Side-chain substitutions in a minibinder for a Kangiellaceae protein serine/threonine phosphatase

Target phosphatase, possibly a single domain: MSSLQTSKIQFAMLSHKGMSRQNNDDKVFASAELGLWLLSDGVGGLKQGEQASQYAVEEISKSISKGFNLHNAVHSAHSVIKAYNRHEQEDRGATVVAVQSNGSEYEIAWVGDSRAYLWSQETGDLTQLTEDHTLVQKLVNAGLLEQTEVKNHPKRHVITQCLGIENENQLNIGSLKREWDYGESLLLASDGLYEELSRQEIVAALKLPRDNQAKVEYLVELACKNGGSDNISLMLISSPVTEPKPKKQETPLEKFITKIKTILKIG

Starting binder, 70 residues: RLRIVRFRAYDDDDDDDDPDDDDLVSTITVVVPEDVDDDDLEADVIALFRKNGDDDDVSADADVRDVDDE

Folding the sequences together gives this model.
């Protein structure tokens, strides 16, 4: 039985104001030591939207360094931003998408419409792992809207979960646990990236024979070229698994069936 | 500017149907960009409440708050 081999996690990240905004309200944070990657999008019309995203990444990273699990770290950030809002008599909020890696496993937590995607180099598939906390997603889940109608919906930016915003219900933190696999990467992105680029444009960039930094720079450049209407942020995190899992060996029967299928195609 | 809109759904009481006695059964708080029409937003949220409740009897109201400096 082969053992799973891992290495230090390789990643790249970039946060860009975009072409139209006065400020960059996005914040990215990475710590290989903590196994932690954070992307937070400041939400709201206040000039200090950057402060909410900054509070989010600072409080989450501090909580993780103290041994909190990811869910409690995100909840702590929500509480801290609410307290600052109450003290300053303001309503500022932030989204977050967070990845914590531990050995061959990782956990994703999210609040809002910042996303994590799974990229598979082997299959060329890009799959959204998170589910947006948006009104339109709630409508889809209720059967009132088709998923294909979400991308260009006029209300697509109405979010339903936000760090720091008082809610009569408890904060609903998205959560997912998975194992790393060889040739996978996670792409974390604010809406300034995935609103400006088609899925095909993102896939084409991820297929480039370049390192993570070059891919991230290309993606930001392309989003700016396509308009850059919002702050643009992303993180690209490579799987630490260094060898493929052992292939399932074909049994003698399976080999025989494969040969028959080949003959019939020729035949 | 940031707009925070809180929608509340209530279930009718079995008694004399005093509106003040209705039980709160669901809330949705949304953060809304400035270009979204309030009536259009409310219609979607009401439809969502009715679908989730599987019942036309659910009533709802909205508490709209702009996040401007006053």
């Amino acid at each position: 039985m082969s053992s799973l081999q891992t290495s230090k996690i390789q990643f790249a990240m970039l946060s860009h104001k975009g072409m139209s905004r006065q400020n960059n309200d996005d914040k990215v944070f990475a710590s290989a030591e903590l196994g932690l990657w954070l992307l937070s999008d400041g939400v709201g019309g206040l000039k200090q939207g950057e402060q909410a995203s900054q509070y989010a990444v600072e409080e989450i990273s501090k909580s993780i360094s103290k041994g909190f699990n990811l869910h409690n770290a995100v909840h702590s950030a929500h509480s801290v931003i609410k307290a600052y809002n109450r003290h300053e008599q303001e309503d500022r909020g932030a989204t977050v998408v967070a990845v914590q890696s531990n050995g061959s496993e990782y956990e994703i937590a999210w609040v809002g419409d910042s996303r994590a995607y799974l990229w598979s180099q082997e299959t060329g598939d890009l799959t959204q792992l998170t589910e947006d906390h948006t009104l339109v997603q709630k409508l889809v889940n209720a059967g009132l809207l088709e998923q294909t109608e979400v991308k260009n919906h006029p209300k697509r930016h109405v979010i339903t979960q936000c760090l720091g915003i008082e809610n009569e219900n408890q904060l609903n933190i998205g959560s997912l646990k998975r194992e790393w696999d060889y040739g996978e990467s996670l792409l974390l992105a604010s809406d300034g990236l995935y609103e400006e680029l088609s899925r095909q444009e993102i896939v084409a960039a991820l297929k480039l024979p370049r390192d993570n930094q070059a891919k991230v720079e290309y993606l930001v450049e392309l989003a700016c070229k396509n308009g850059g209407s919002d702050n643009i942020s992303l993180m690209l995190i490579s799987s630490p698994v260094t060898e493929p899992k052992p292939k399932k060996q074909e049994t003698p029967l399976e080999k025989f069936i494969t040969k028959i299928k080949t003959i019939l195609k020729i035949g | 500017r940031l707009r925070i809109v809180r929608f509340r759904a209530y279930d009718d009481d079995d008694d004399d149907d005093d509106p003040d006695d209705d039980d709160l059964v669901s809330t949705i708080t949304v953060v809304v960009p400035e270009d979204v029409d309030d009536d259009d937003l409310e219609a979607d949220v009401i439809a969502l409440f009715r679908k989730n409740g599987d019942d036309d009897d659910v009533s709802a109201d909205a508490d709209v708050r702009d996040v401007d400096d006053e």

The target site comprised a helix bearing Leu135, Lys138 and Leu139, a loop from Lys155 to Asn169, and a patch around Gly44 and Asp91. The binder's second strand lay along the loop, flanked by its first strand and its helix. All structures and effects described here were computed, not measured.

Each round altered the best binder so far, called the reference. Residues belong to the binder unless labelled as the target's.

Round 1. Per the model, V30L+V67M+D69P moved binding upward, and the variant became the reference. On the second strand, Leu30 kept valine's contact with target Val158 and also reached target Thr160, plausibly filling spare room. Ile28 and Leu41 gained packing too. Loop residues Met67 and Pro69 made no lasting contact, although no substitution was tested alone.

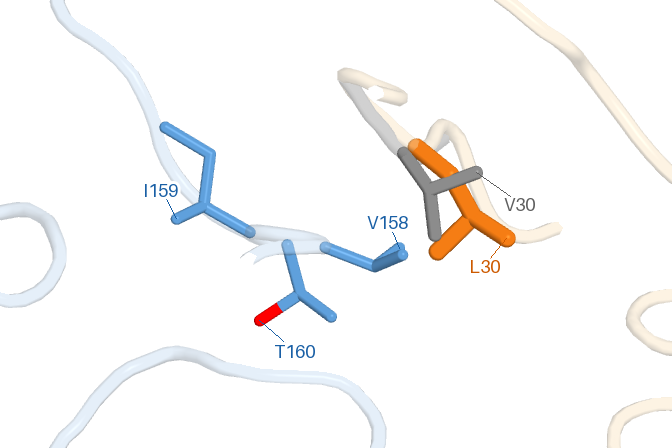
V30L beside target Val158, Ile159 and Thr160, with the old side chain gray, the new orange and target residues blue. Only one of the repeated predictions is pictured each time, with dashes for its possible hydrogen bonds; only those that persist from model to model count as bonds in the text.

Round 2. According to the structural model, R8V+L30Q+V32A+A47G greatly decreased binding, leaving no reliable pose. Valine could not replace the first-strand salt bridge from Arg8 to target Glu168. Glutamine put a polar group where Leu30 had met target Val158, Ala32 shortened a neighbouring contact, and glycine may have loosened the helix. Their effects could not be separated.

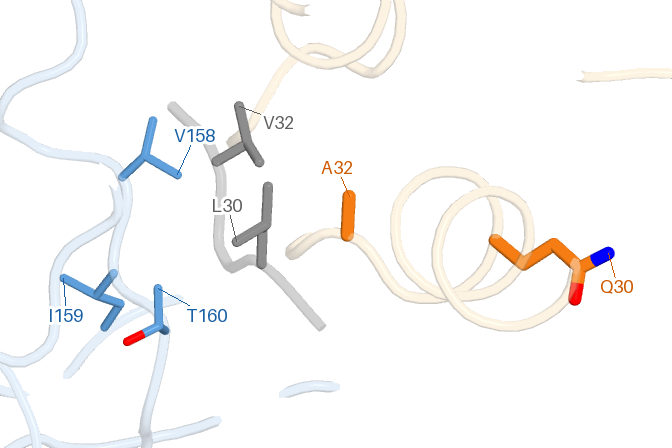
L30Q and V32A laid onto the earlier pose, near target Val158, Ile159 and Thr160.

Round 3. T29H+D40Q+A47Y appeared in the prediction to compromise binding severely, again without a trustworthy pose. Thr29 had hydrogen-bonded to target Asn167, the Asp40 backbone had bonded to target Lys155, and Ala47 had grazed target Leu144. Either new ring might have crowded the interface.

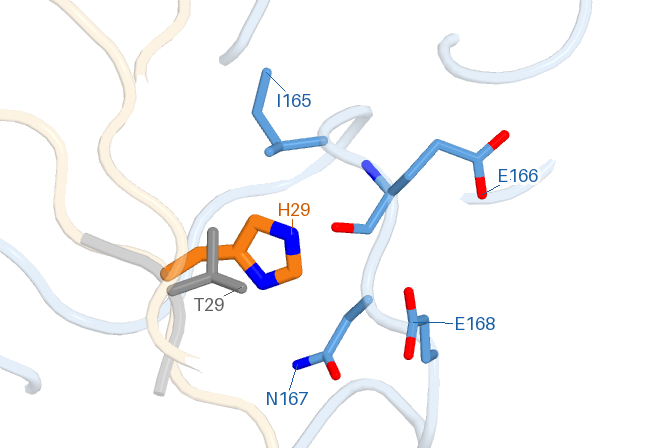
T29H near target Ile165, Glu166, Asn167 and Glu168.

Round 4. Against the reference, I4M+I28Y+L48V was predicted to be worse. First-strand Met4 kept target Ile165 but lost target Asp91. Tyr28 and Val48 still met target Lys138, and Val48 added target Leu139. Elsewhere, the Arg8 salt bridge and the hydrogen bonds from Thr27 to target Asn169 disappeared, which may have outweighed the gains.

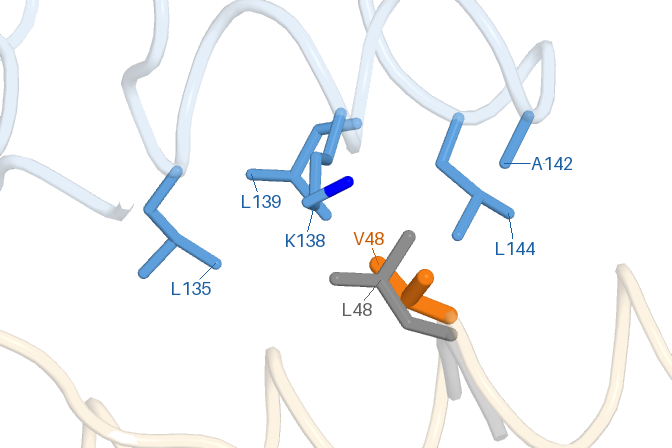
L48V facing target Leu135, Lys138, Leu139 and Ala142.

Round 5. The computed result for R6Y+I28T+V32T was that binding held steady. Tyr6 gave up arginine's hydrogen bond to the backbone of target Glu166, and the smaller Thr28 left target Lys138, so both contacts seemed dispensable. Thr32, similar in shape to valine, stayed against target Val158.

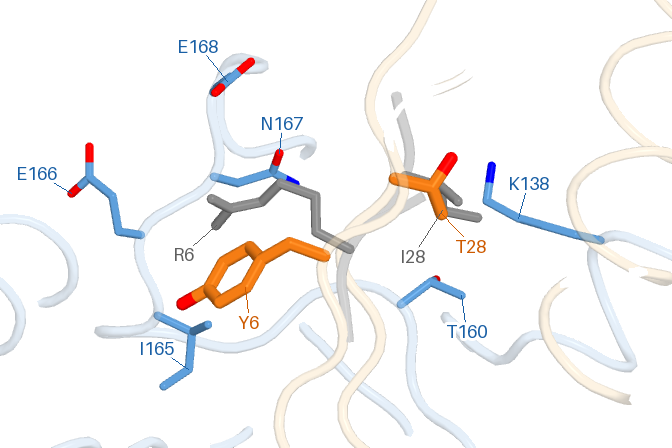
R6Y and I28T with target Lys138, Thr160, Ile165 and Glu166.

Round 6. After R6I+P33N, modelled binding moved neither up nor down. Ile6 likewise lacked the bond to target Glu166, and Asn33, ending the second strand, lost proline's packing against target His157 and Val158. New contacts, including Glu34 with target His157 and Leu30 with target Leu135, may have compensated.

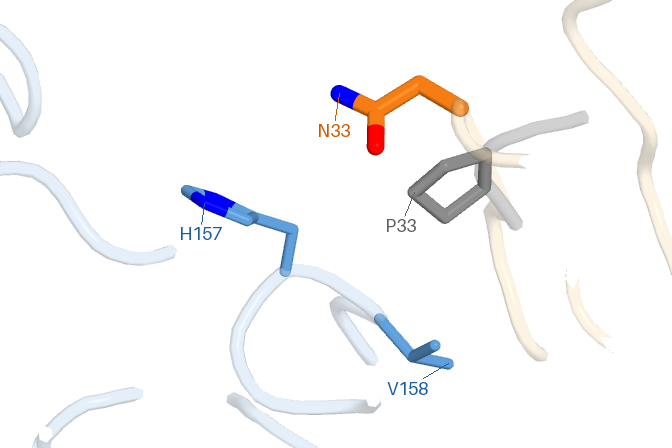
P33N beside target His157 and Val158.

Round 7. The structural model indicated that L30F+V32I sharply decreased binding. Both larger side chains retained their partners, and Phe30 also reached target Leu135. However, Pro33, Val36 and Leu41 all lost target Val158, suggesting that the added bulk held neighbouring residues away from it.

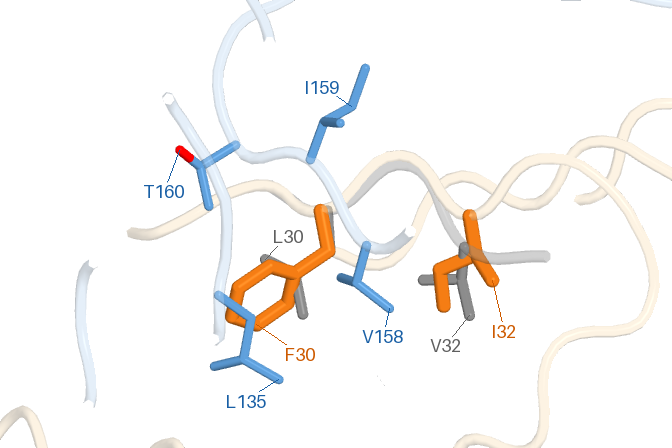
L30F and V32I against target Leu135, Val158 and Thr160.

Round 8. T27Y+V32W appeared to compromise predicted binding. Second-strand Tyr27 kept a hydrogen bond to target Asn169 and gained one to the backbone of target Glu168, but its own backbone bond was lost. Trp32 still touched target Val158, while Pro33 and Val36 lost their packing on that loop, again consistent with crowding.

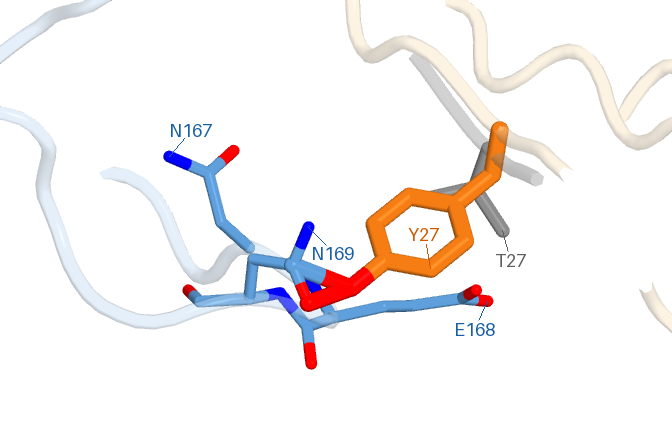
T27Y beside target Asn167, Glu168 and Asn169.

Round 9. D21E+D40E was computed to be better than the reference and replaced it. In the helix, Glu40 formed a salt bridge with target Lys155 where aspartate had offered a backbone hydrogen bond, probably because the extra methylene extended the acid's reach. Loop position 21 remained out of contact, while Arg65 gained packing on target Asp91.

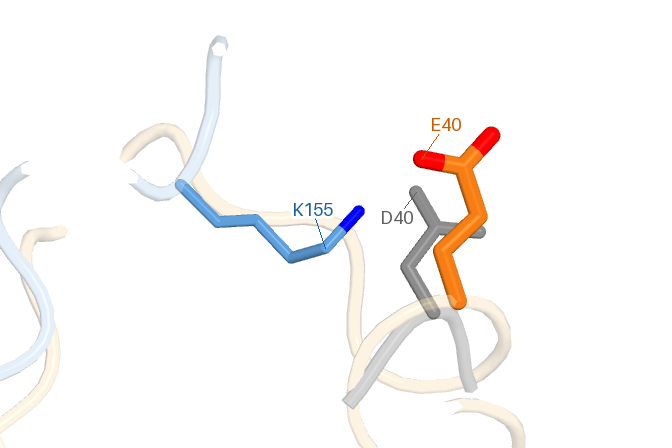
D40E beside target Lys155.

Round 10. For R3Q+V32A+L48I+D61T, predicted binding improved, and all four substitutions were carried forward. Ile48 spanned target Lys138 and Leu139, whereas leucine had met only the lysine, and Asp44 gained target Leu135. Closer packing of the helices may have outweighed losses, including Thr29's hydrogen bond. Ala32 still reached target Val158, and strand positions 3 and 61 had no stable partners.

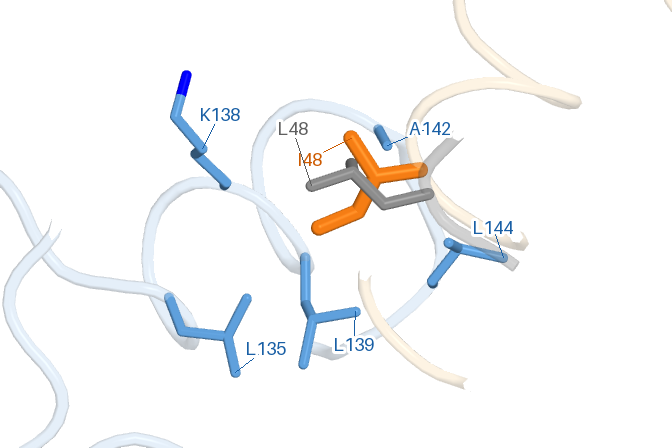
L48I facing target Leu135, Lys138, Leu139 and Ala142.

Round 11. Per the model, R6I+A47G moved binding steeply downward, and no dependable pose emerged. Ile6 could not supply arginine's bond to target Glu166, but had been tolerated in round 6. Suspicion therefore fell on Gly47. Alanine had only brushed target Leu144, so helix destabilization seemed likelier than lost packing.

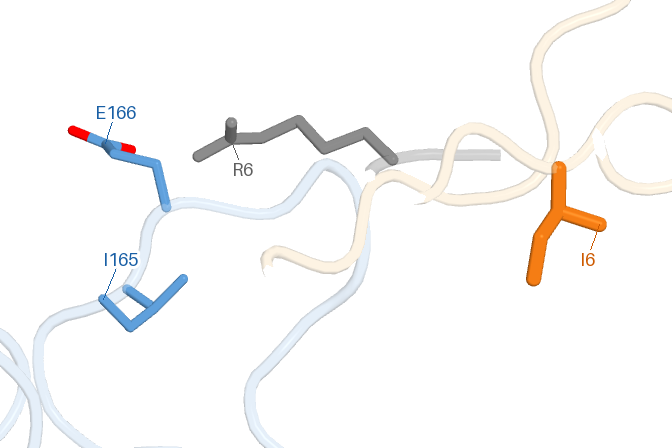
R6I laid onto the earlier pose, near target Ile165 and Glu166.

Round 12. According to the structural model, D18E+V36I left binding essentially unaffected. Both were conservative loop substitutions. Position 18 stayed off the target, and Ile36 lay against target Lys155 as valine had, its extra carbon finding no new partner.

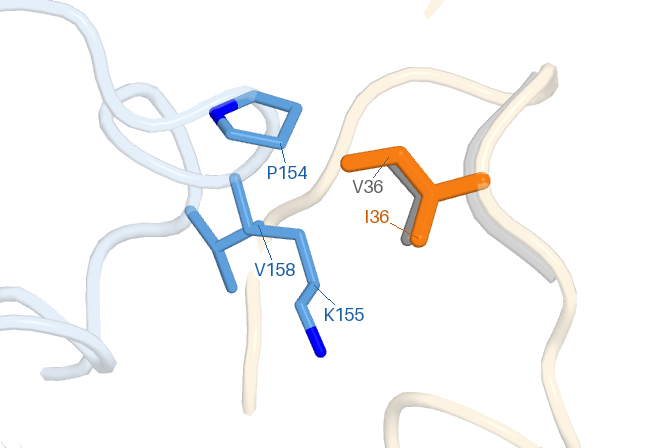
V36I near target Pro154, Lys155 and Val158.

Round 13. I28L+N52W+D68S appeared to weaken modelled binding. Leu28 added target Thr160 to its contact with target Lys138, and Trp52 in the helix only skimmed the surface. Ser68, in the terminal loop, lost aspartate's packing on target Gly45, but that had also vanished harmlessly in round 12. The contacts did not explain the decline.

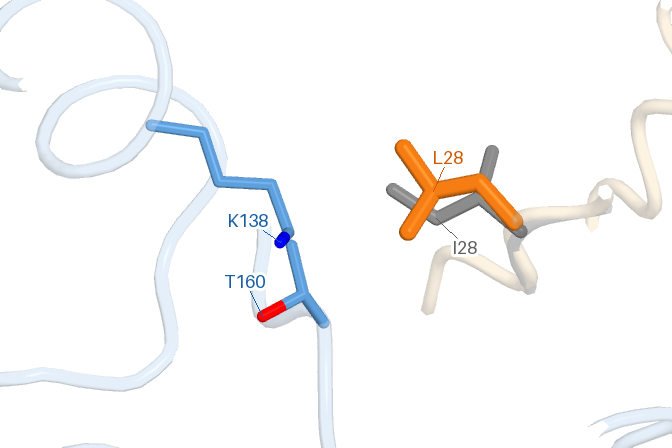
I28L with target Lys138 and Thr160.

Round 14. Relative to the reference, T27A+A47G+R65M was predicted to be far worse. Ala27 kept the backbone bond to target Asn169 but lacked the hydroxyl for the side-chain bond. On the third strand, uncharged Met65 lost arginine's salt bridge to target Asp91. Gly47 still grazed target Leu144 but may again have weakened the helix.

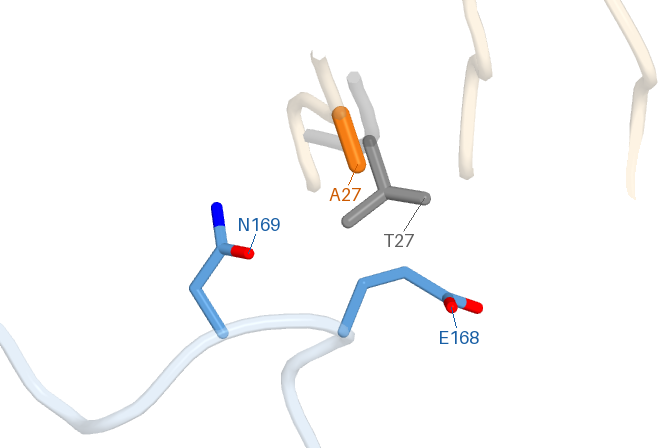
T27A beside target Glu168 and Asn169.

Round 15. With N52E+V58I+S59K, computed binding held steady. Glu52 turned a faint contact with target Ala142 into a salt bridge with target Lys138, while third-strand Ile58 and Lys59 found no lasting partner. An ion pair at the edge of the site may have gained little over hydration.

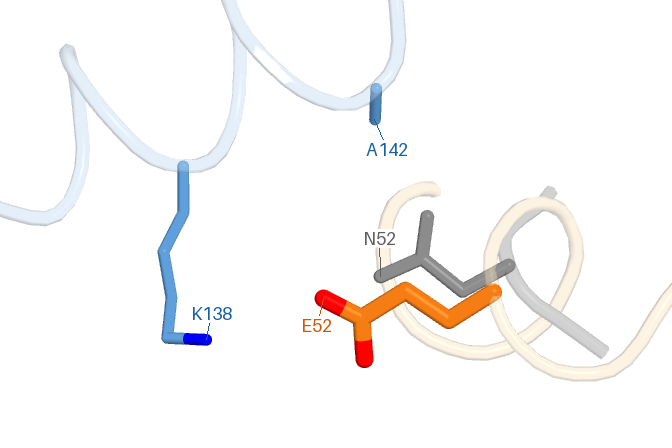
N52E near target Lys138 and Ala142.

Round 16. Modelled binding after E40K+D44P+I48M moved far downward. Pro44 lost aspartate's salt bridge to target Lys155 and its packing on target Leu135, and proline tends to distort helices. Glu40 had by then only grazed target Lys155; Lys40 bonded to it through the backbone but brought a like charge nearby. Met48 lost target Leu139.

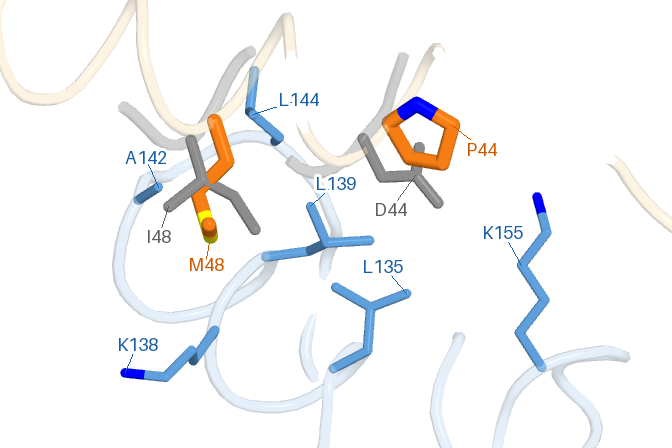
I48M and D44P facing target Leu135, Lys138, Leu139 and Lys155.

Round 17. The structural model had I4L+A32W decreasing binding greatly. Leu4, like Met4 earlier, kept target Ile165 but lost target Asp91, suggesting that isoleucine's branching suited this position. Trp32 met target Val158 as alanine had, adding bulk without a new partner. Neither substitution could be blamed alone.

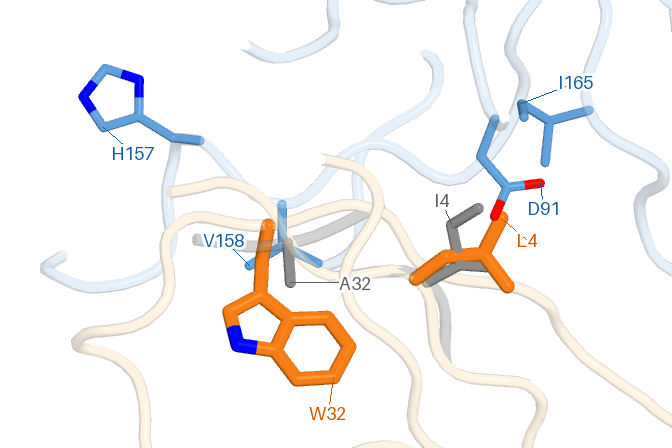
I4L and A32W with target Asp91, His157, Val158 and Ile165.

The best design combined the substitutions from rounds 1, 9 and 10. It had a confidently modelled interface and was predicted to bind far better than the start.

Final binder: RLQIVRFRAYDDDDDDDDPDEDDLVSTITLVAPEDVDDDELEADVIAIFRKNGDDDDVSATADVRDMDPE

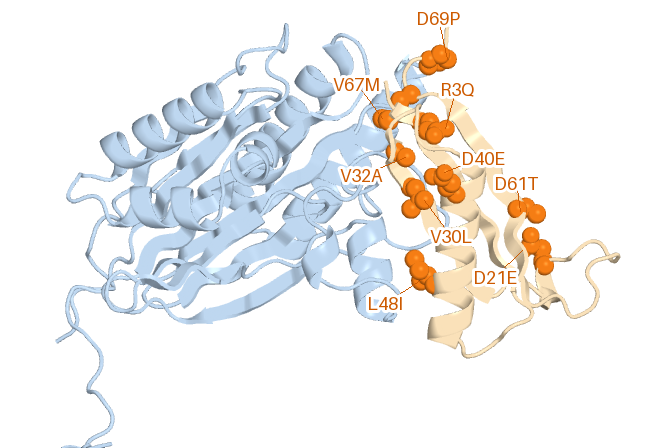
The final complex, with the target pale blue, the binder pale orange and side chains differing from the start as orange spheres.

The predictions favored a binder whose second strand paired with the target loop, Val31 making a backbone hydrogen bond to target Ile159 and packing on target Cys162 and Ile165. Around target Val158 they favored modest side chains, with leucine at 30 and alanine, valine or threonine at 32. Isoleucine suited position 48, against target Lys138 and Leu139, and position 4, against target Asp91 and Ile165.

Around this core, the preferred designs placed acids at 40 and 44 near target Lys155, arginines at 8 and 65 opposite target Glu168 and Asp91, and a hydroxyl at 27 for target Asn169. Positions 6, 33 and 36 tolerated the changes tried in otherwise neutral variants. The predictions disfavored glutamine or phenylalanine at 30, bulk at 32, glycine or tyrosine at 47, proline at 44 and removal of those charge pairs, although each was tested only alongside other substitutions.